Interviewer: How does a binder grip a surface made mostly of loops, where exposed backbone and glycines lie among hydrophobic and charged side chains? That is the problem on this bacterial N-acetyltransferase.

The target is: MNKISPLATIGKNVTIGAFCIIEDDVIIGDNVIIEAYAMVLRGATIGSGTKLGTYTKVGKGASIGENCSFTSYCEIRDNCKLGNSVSMGSRCTLSANTIVEDDVIMKYGFVVTDTADLRRNNEKKTGMLKRGSRYGANVVIMPSVTVGVNSEIGACSQVRHDVPDNEIWYGSPAKFYKKVE

The starting minibinder is: SEEEEERIQRQLYQLHQQMFSLQQRIYQAAKKGGKGAKKEERRLERQLRQVRRQYRAVRKKLPPGQNYYYNNQ

In silico complex, binder last:
Amino acid sequence: MNKISPLATIGKNVTIGAFCIIEDDVIIGDNVIIEAYAMVLRGATIGSGTKLGTYTKVGKGASIGENCSFTSYCEIRDNCKLGNSVSMGSRCTLSANTIVEDDVIMKYGFVVTDTADLRRNNEKKTGMLKRGSRYGANVVIMPSVTVGVNSEIGACSQVRHDVPDNEIWYGSPAKFYKKVE
Amino acid sequence: SEEEEERIQRQLYQLHQQMFSLQQRIYQAAKKGGKGAKKEERRLERQLRQVRRQYRAVRKKLPPGQNYYYNNQ
């Protein structure tokens, strides 16, 4: 059984799998598919055509644009803002307040973190993944990092610094490799 | 009447689209950043809450249980 708030606003042709939670003030567009065990928390917005895979959690106040795809076990934490046509593979985590622009692709195990120094309780900072950027499996983006338009980060890389537009970086720590053509 | 229910449902759809439009504008303000954009973001969030209240008020004019969702299990 699902627990769907009567205070949620749900569009046409929406499919909701078993054991989902949809909280108050959630806004769901048309033609959205929400697979089993998903949670869409208070005030979140899911754009039309988006698919939430099994066990995906969308945090309070987070907004997701149109035609996005989240495979399984993804966590989009509170107040994240995602544009259109964003793709996340399984087990991705976006820390609170992360901004992801249109056409960004994140392969499985991708993480945006929120803590730069584990011994200090620093104020968390917004990460930004600009339009069309691509991230291989198990990439880690450190707090406050901006990755530029169309840039690519190789699998298993740790990104500590802003990446300019149209560059390919890899490694731990990630370093410039070459320009995107 | 059926005509009145159709009119109310069209109104709900328009409010639903307004909510998505506001959310898109909030997204654009958040992308910009800075003092002016943050102020605009807060203003838009207040408007979104107002439209949600309007949506709920209009929704009460229809019978309970008419959510737009398909094949619930």
């Amino acid at each position: 059984m699902n627990k769907i708030s009567p205070l949620a606003t749900i569009g046409k042709n929406v499919t909701i799998g078993a054991f989902c939670i949809i909280e108050d003030d959630v806004i769901i567009g048309d033609n959205v598919i929400i697979e089993a065990y998903a949670m869409v928390l208070r005030g979140a917005t899911i754009g039309s055509g988006t698919k939430l895979g099994t066990y995906t959690k969308v945090g309070k106040g987070a907004s997701i644009g149109e035609n996005c795809s989240f495979t399984s076990y993804c966590e989009i934490r509170d107040n994240c803002k995602l544009g259109n046509s964003v793709s996340m593979g399984s087990r991705c985590t976006l820390s609170a307040n992360t901004i992801v622009e249109d056409d960004v692709i994140m392969k499985y195990g991708f993480v945006v973190t929120d803590t730069a120094d584990l011994r200090r309780n620093n104020e968390k900072k917004t990460g930004m993944l600009k339009r069309g950027s691509r991230y291989g499996a198990n990439v880690v983006i450190m707090p406050s990092v901006t990755v530029g338009v169309n840039s690519e980060i190789g699998a298993c890389s740790q990104v500590r610094h802003d990446v300019p537009d149209n560059e390919i970086w890899y490694g731990s720590p990630a370093k410039f490799y070459k320009k995107v053509e | 009447s059926e005509e009145e229910e159709e009119r109310i449902q069209r109104q709900l759809y328009q409010l639903h689209q307004q909510m998505f439009s506001l959310q898109q504008r909030i997204y654009q303000a958040a992308k910009k950043g800075g003092k002016g954009a943050k102020k605009e973001e807060r203003r838009l969030e207040r408007q979104l809450r107002q439209v949600r209240r309007q949506y709920r008020a209009v929704r009460k004019k229809l019978p309970p249980g008419q959510n737009y969702y398909y094949n619930n299990q």

Designer: It brings two helices and a tail to that surface. All the structures and outcomes here are computed, with no experimental check.

Interviewer: Take Gln23→Leu with Gln73→Leu. In the first helix, Gln23 touches target Thr45 and Ser63, hydrogen bonding to the serine. Gln73, ending the tail, has no steady partner. How does affinity compare?

Designer: Predicted affinity is roughly unchanged, so the start remains the current lead. Leu23 meets target Ile27 and Thr45, and Leu73 meets Thr15. Nonpolar contact may offset the lost hydrogen bond.

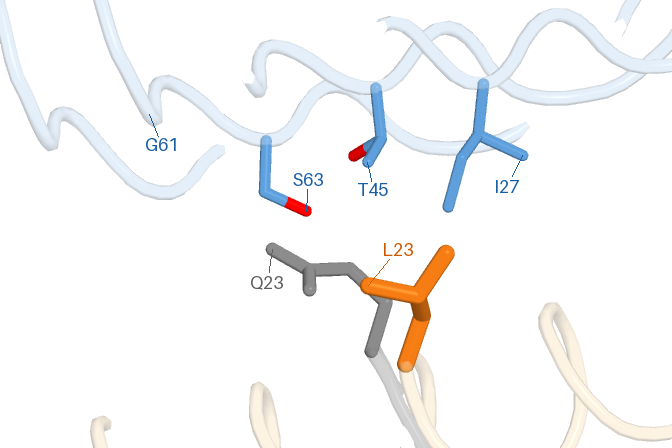
Gln23→Leu near target Ile27, Thr45 and Ser63, with the old side chain gray, the new one orange and target residues blue. These views use one predicted model apiece and draw its polar contacts as dashes; some don't hold up in repeat predictions, and the text doesn't count them.

Interviewer: At the same positions, is Gln23→His with Gln73→Tyr harmful?

Designer: Probably: predicted binding falls. The mutant has no reliable placement, so contacts cannot say which mutation matters.

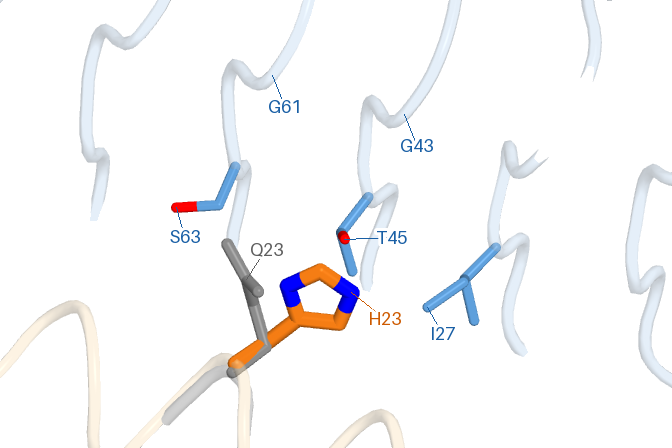
Gln23→His, overlaid on the earlier pose, near target Thr45 and Ser63.

Interviewer: Tyr27, in the first helix, lies against target Lys81, Leu82 and Gly83. Does Tyr27→His retain, exceed or fall short of the current lead's binding?

Designer: It is predicted to fall far short, with no trustworthy pose. Perhaps the smaller, more polar ring covers that patch poorly.

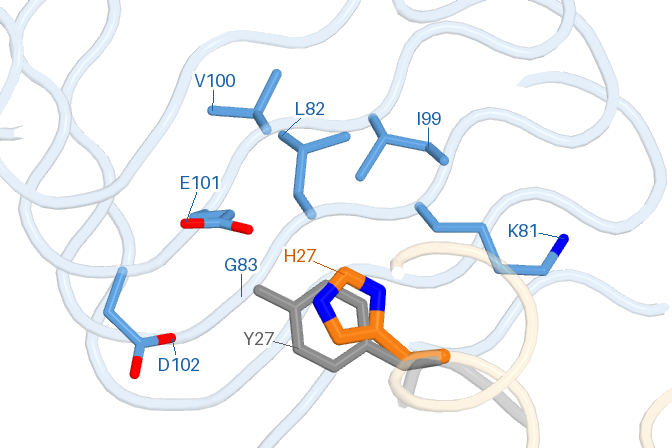
Tyr27→His, overlaid on the earlier pose, near target Lys81, Leu82 and Gly83.

Interviewer: Phe20, on that helix, covers target Ile27 through Gly29 and Thr45 through Gly47. What does Phe20→Leu do to affinity?

Designer: Predicted affinity rises, making this the current lead. Leu20 touches only target Ile27 and Gly29, but binder Tyr13 now reaches target Lys12, and Tyr27 bonds to the backbone of target Asp102. The smaller side chain may let the helix settle better.

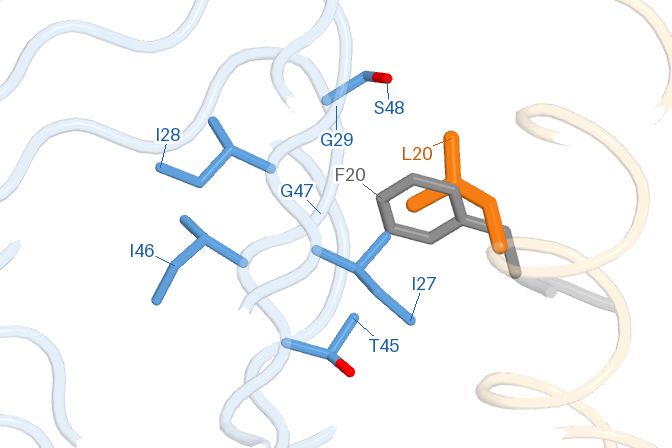
Phe20→Leu near target Ile27, Gly29 and Thr45.

Interviewer: Now His16→Val, Arg52→Met and Tyr70→Asn. His16 touches target Thr9 and bonds to the Ile28 backbone. Arg52, in the second helix, bonds to the backbone of target Asp25, and the tail's Tyr70 grazes Gly11. Is the set harmful?

Designer: Yes, by prediction. Val16 keeps target Thr9 but loses the hydrogen bond, Met52 rests on Asp25 and Ile27, and Asn70 pairs its backbone with Val14 and Ile16. Binder Tyr27 and Glu41 lose their links to target Asp102 and Lys81. No single mutation can be blamed.

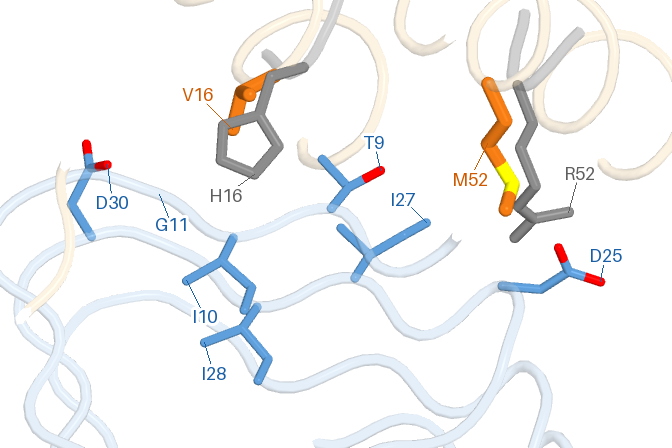
His16→Val and Arg52→Met near target Thr9, Asp25, Ile27 and Ile28.

Interviewer: Ile26, in the first helix, leans on target Lys81. Does Ile26→Glu retain binding?

Designer: It falls short in the prediction. Glu26 forms a salt bridge with the lysine, but binder Glu41 loses its own, and Tyr69 leaves target Ile10. The mutant may simply trade one ion pair for another while surrendering nonpolar contact.

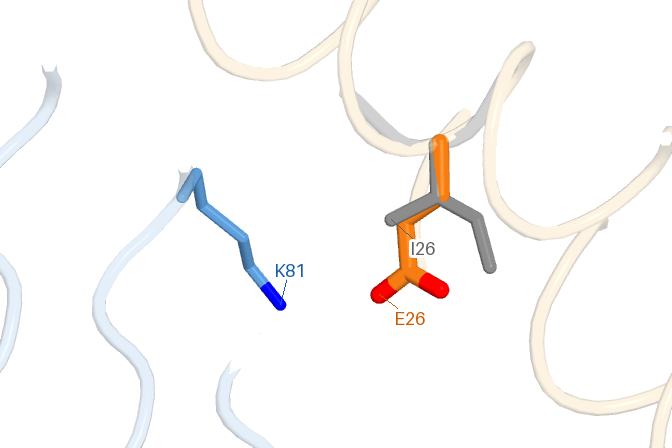
Ile26→Glu beside target Lys81.

Interviewer: Next, Tyr13→Phe, Met19→Arg and Ala30→Thr, all in the first helix. Tyr13 touches target Lys12, Met19 touches Thr9 and Ile27, and Ala30 touches Lys81. How does affinity compare?

Designer: It is predicted to be far lower, and the pose is uncertain. Putting a charge against the target's isoleucine could be costly, but the mutations aren't separated.

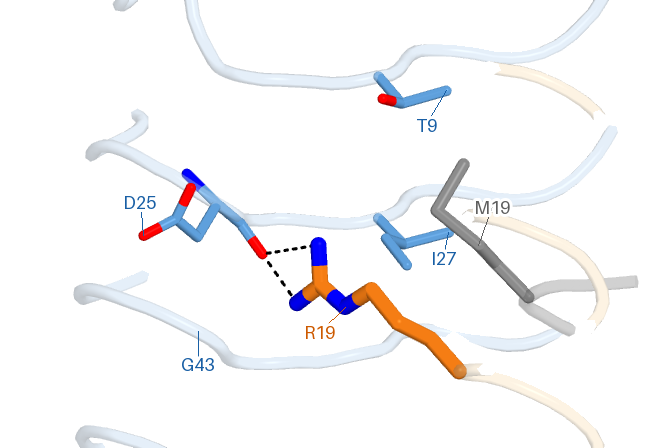
Met19→Arg near target Thr9 and Ile27.

Interviewer: Gln17, on that helix, only brushes target Asp30, as Tyr70 does Gly11. Does Gln17→Arg with Tyr70→Asn hurt?

Designer: No, it is predicted to help, and becomes the current lead. Arg17 has no steady partner, while Asn70 makes backbone hydrogen bonds with target Val14 and Ile16. That strand-like pairing may anchor the tail, though it also appeared in a weaker mutant, and Arg17 could contribute.

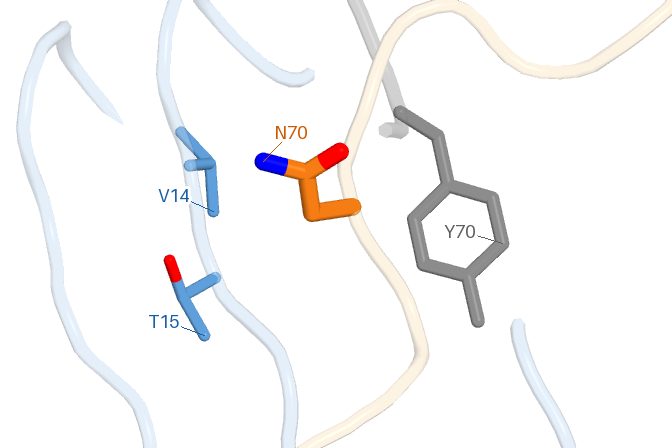
Tyr70→Asn near target Val14 and Thr15, with the old binder overlaid on the new pose.

Interviewer: The tail's Tyr68 sits on target Gly11. Does Tyr68→Met retain binding?

Designer: It is predicted to retain it, and the current lead stays. Met68 skims target Lys12. Binder Arg59 gains a bond to the target's Pro6 backbone, while Asn70 loses its bond to Val14. The ring seems dispensable.

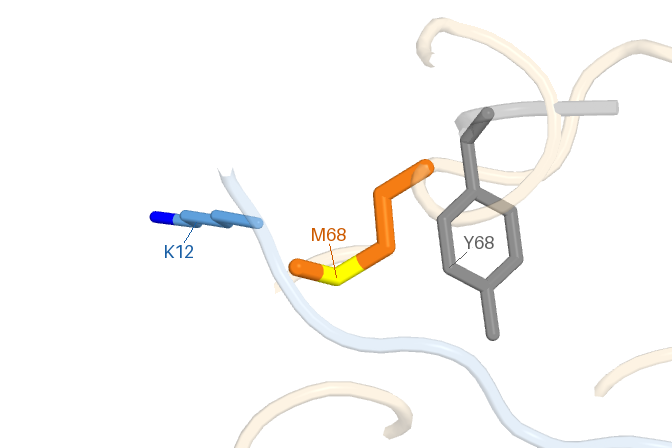
Tyr68→Met near target Lys12, with the old binder overlaid on the new pose.

Interviewer: Gln24, in the first helix, hardly reaches target Asn84, and Arg52 now just rests on Asp25. How does affinity respond to Gln24→Arg with Arg52→Met?

Designer: Predicted affinity is higher, so both are carried forward. Arg24 forms a salt bridge with target Asp102, and Met52 keeps the Asp25 contact. The new charge pair is a plausible cause, though it isn't isolated.

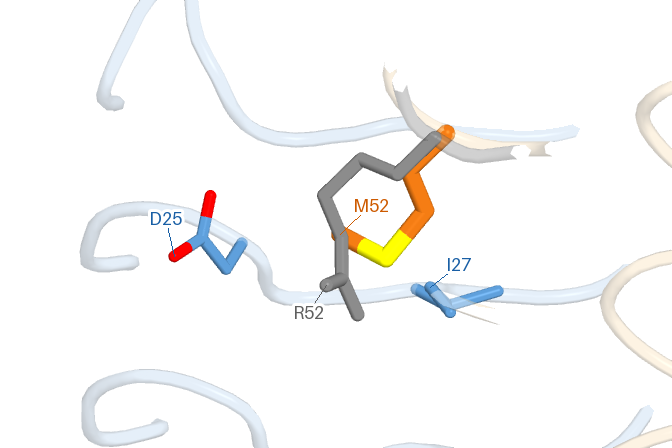
Arg52→Met near target Asp25 and Ile27.

Interviewer: Tyr27 still covers target Lys81 through Gly83, and nearby Lys32 has no regular partner. Is Tyr27→Asn with Lys32→Arg harmful?

Designer: Yes, it is expected to weaken binding. Asn27 bonds to target Ser63 and keeps Lys81, but leaves Leu82 and Gly83. Arg32 finds no steady contact, and binder Arg24 loses its salt bridge. Lost ring coverage is the likelier cause.

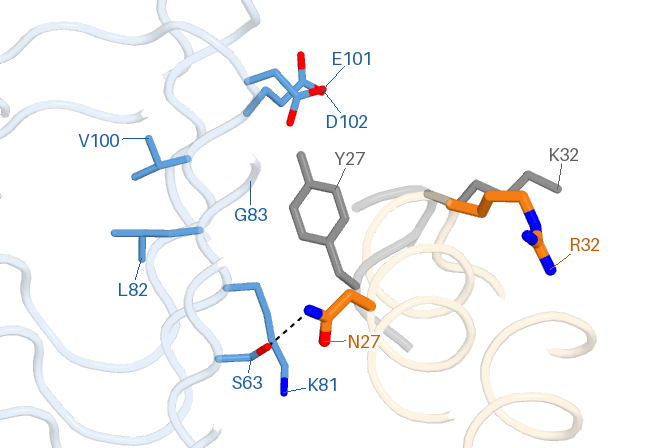
Tyr27→Asn and Lys32→Arg, with target Ser63, Lys81, Gly83 and Asp102.

Interviewer: Met52 touches target Asp25, while Asn70 holds no steady contact in the current lead. Does Met52→Arg with Asn70→Tyr retain, exceed or fall short of its binding?

Designer: The prediction has it falling short. Yet Arg52 makes a salt bridge and a backbone bond with target Asp25, and Tyr70 meets Ile4 and Ile10. Binder Tyr68 leaves target Lys12, but overall the contacts don't explain the drop.

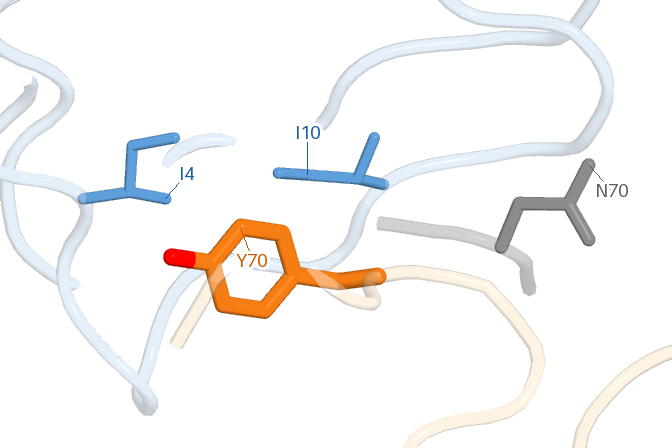
Asn70→Tyr near target Ile4 and Ile10, with the old binder overlaid on the new pose.

Interviewer: Consider Tyr27→Phe with Tyr68→Phe. Tyr27 has its usual patch, and Tyr68 now hydrogen bonds to target Lys12. How does affinity compare?

Designer: Predicted affinity is comparable, and the current lead stands. Phe27 covers the same target residues, while Phe68 only skims Ile10 through Asn13. Neither hydroxyl appears essential.

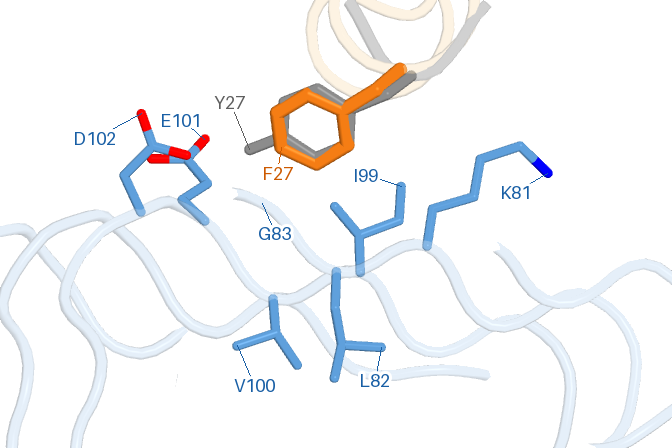
Tyr27→Phe near target Lys81, Leu82 and Gly83.

Interviewer: Is Tyr27→Asn alone, at that same patch, harmful?

Designer: Yes, predicted binding weakens. Asn27 again exchanges target Leu82 and Gly83 for a bond to Ser63, and binder Arg24 again loses target Asp102. Taken with histidine and phenylalanine, this suggests the patch prefers a broad, largely nonpolar ring.

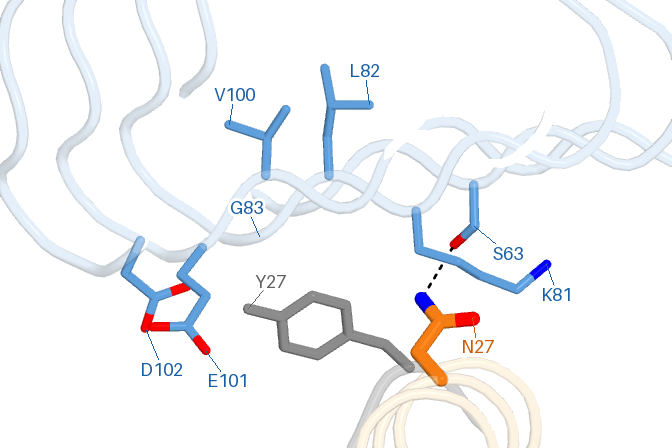
Tyr27→Asn near target Ser63, Lys81, Leu82 and Gly83.

Interviewer: Now His16→Val, Gln66→His and Tyr68→Met. His16 touches target Thr9 and Gly29 and bonds to the Ile28 backbone. The tail's Gln66 has no steady partner, and Tyr68 holds target Lys12. Where does binding land?

Designer: It is predicted to exceed the current lead, which it replaces. Val16 sits on target Thr9 and Gly11, His66 stays free, and Met68 grazes Ile10 and Gly11. Binder Tyr27 and Tyr55 gain bonds to the backbones of target Val100 and Ile10. Valine may allow closer seating, but it also featured in a weaker mutant, so the credit belongs to the combination.

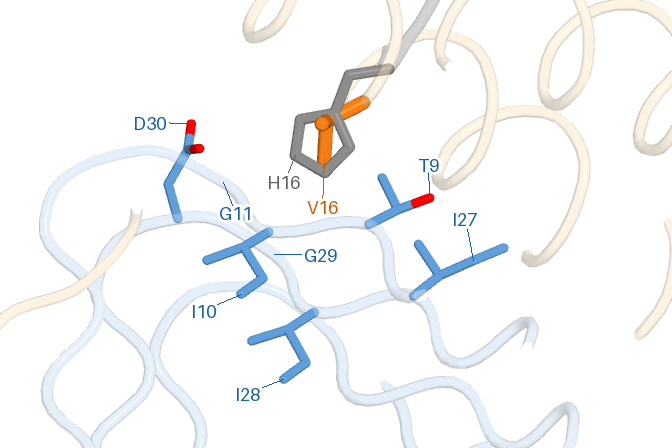
His16→Val near target Thr9, Gly11 and Ile28.

Interviewer: Val16 touches target Thr9 and Gly11, and Leu20 touches Ile27. What happens to affinity with Val16→Leu and Leu20→Phe?

Designer: Predicted affinity is lower. Phe20 regains its wide footprint, but Leu16 makes only glancing contacts. Binder Tyr13 leaves target Gly11, Arg17 loses a salt bridge with Asp30, and Tyr27 loses its bond to Val100. Extra bulk may prop the helix away, consistent with the earlier gain from Leu20.

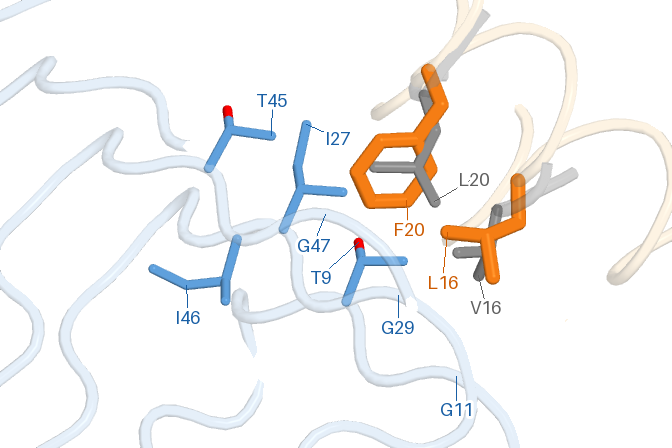
Leu20→Phe and Val16→Leu near target Thr9, Gly11, Ile27 and Thr45.

Interviewer: Which design is best overall?

Designer: The one carrying His16→Val, Gln17→Arg, Phe20→Leu, Gln24→Arg, Arg52→Met, Gln66→His, Tyr68→Met and Tyr70→Asn. It is predicted to bind far better than the start, with a confidently modelled interface.

Its sequence is: SEEEEERIQRQLYQLVRQMLSLQRRIYQAAKKGGKGAKKEERRLERQLRQVMRQYRAVRKKLPPGHNMYNNNQ

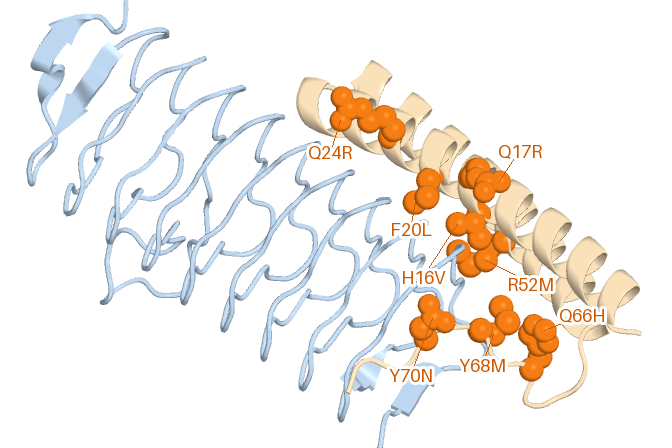
The final complex, with the target pale blue, the binder pale orange and the changed side chains as orange spheres.

Interviewer: So what does this target want from a binder?

Designer: The predictions favor moderately sized nonpolar side chains around target Thr9 and Ile27: the binder's Val16, Met19, Leu20 and Met52. Position 27 needs tyrosine or phenylalanine across target Lys81 through Gly83, with Ile26 kept alongside.

Positive charges complement the acidic residues in the final model. Binder Arg17, Arg24, Lys31 and Arg56 pair with target Asp30, Asp102, Glu101 and Asp25, respectively. In the tail, Tyr69 covers target Ile4, Ile10, Val14 and Ile16, while Asn70 and Asn72 pair with the target's backbone.

The predictions argue against phenylalanine at binder position 20, glutamate at 26, and histidine or asparagine at 27. Here, an added hydrogen bond or salt bridge does not necessarily repay lost nonpolar contact.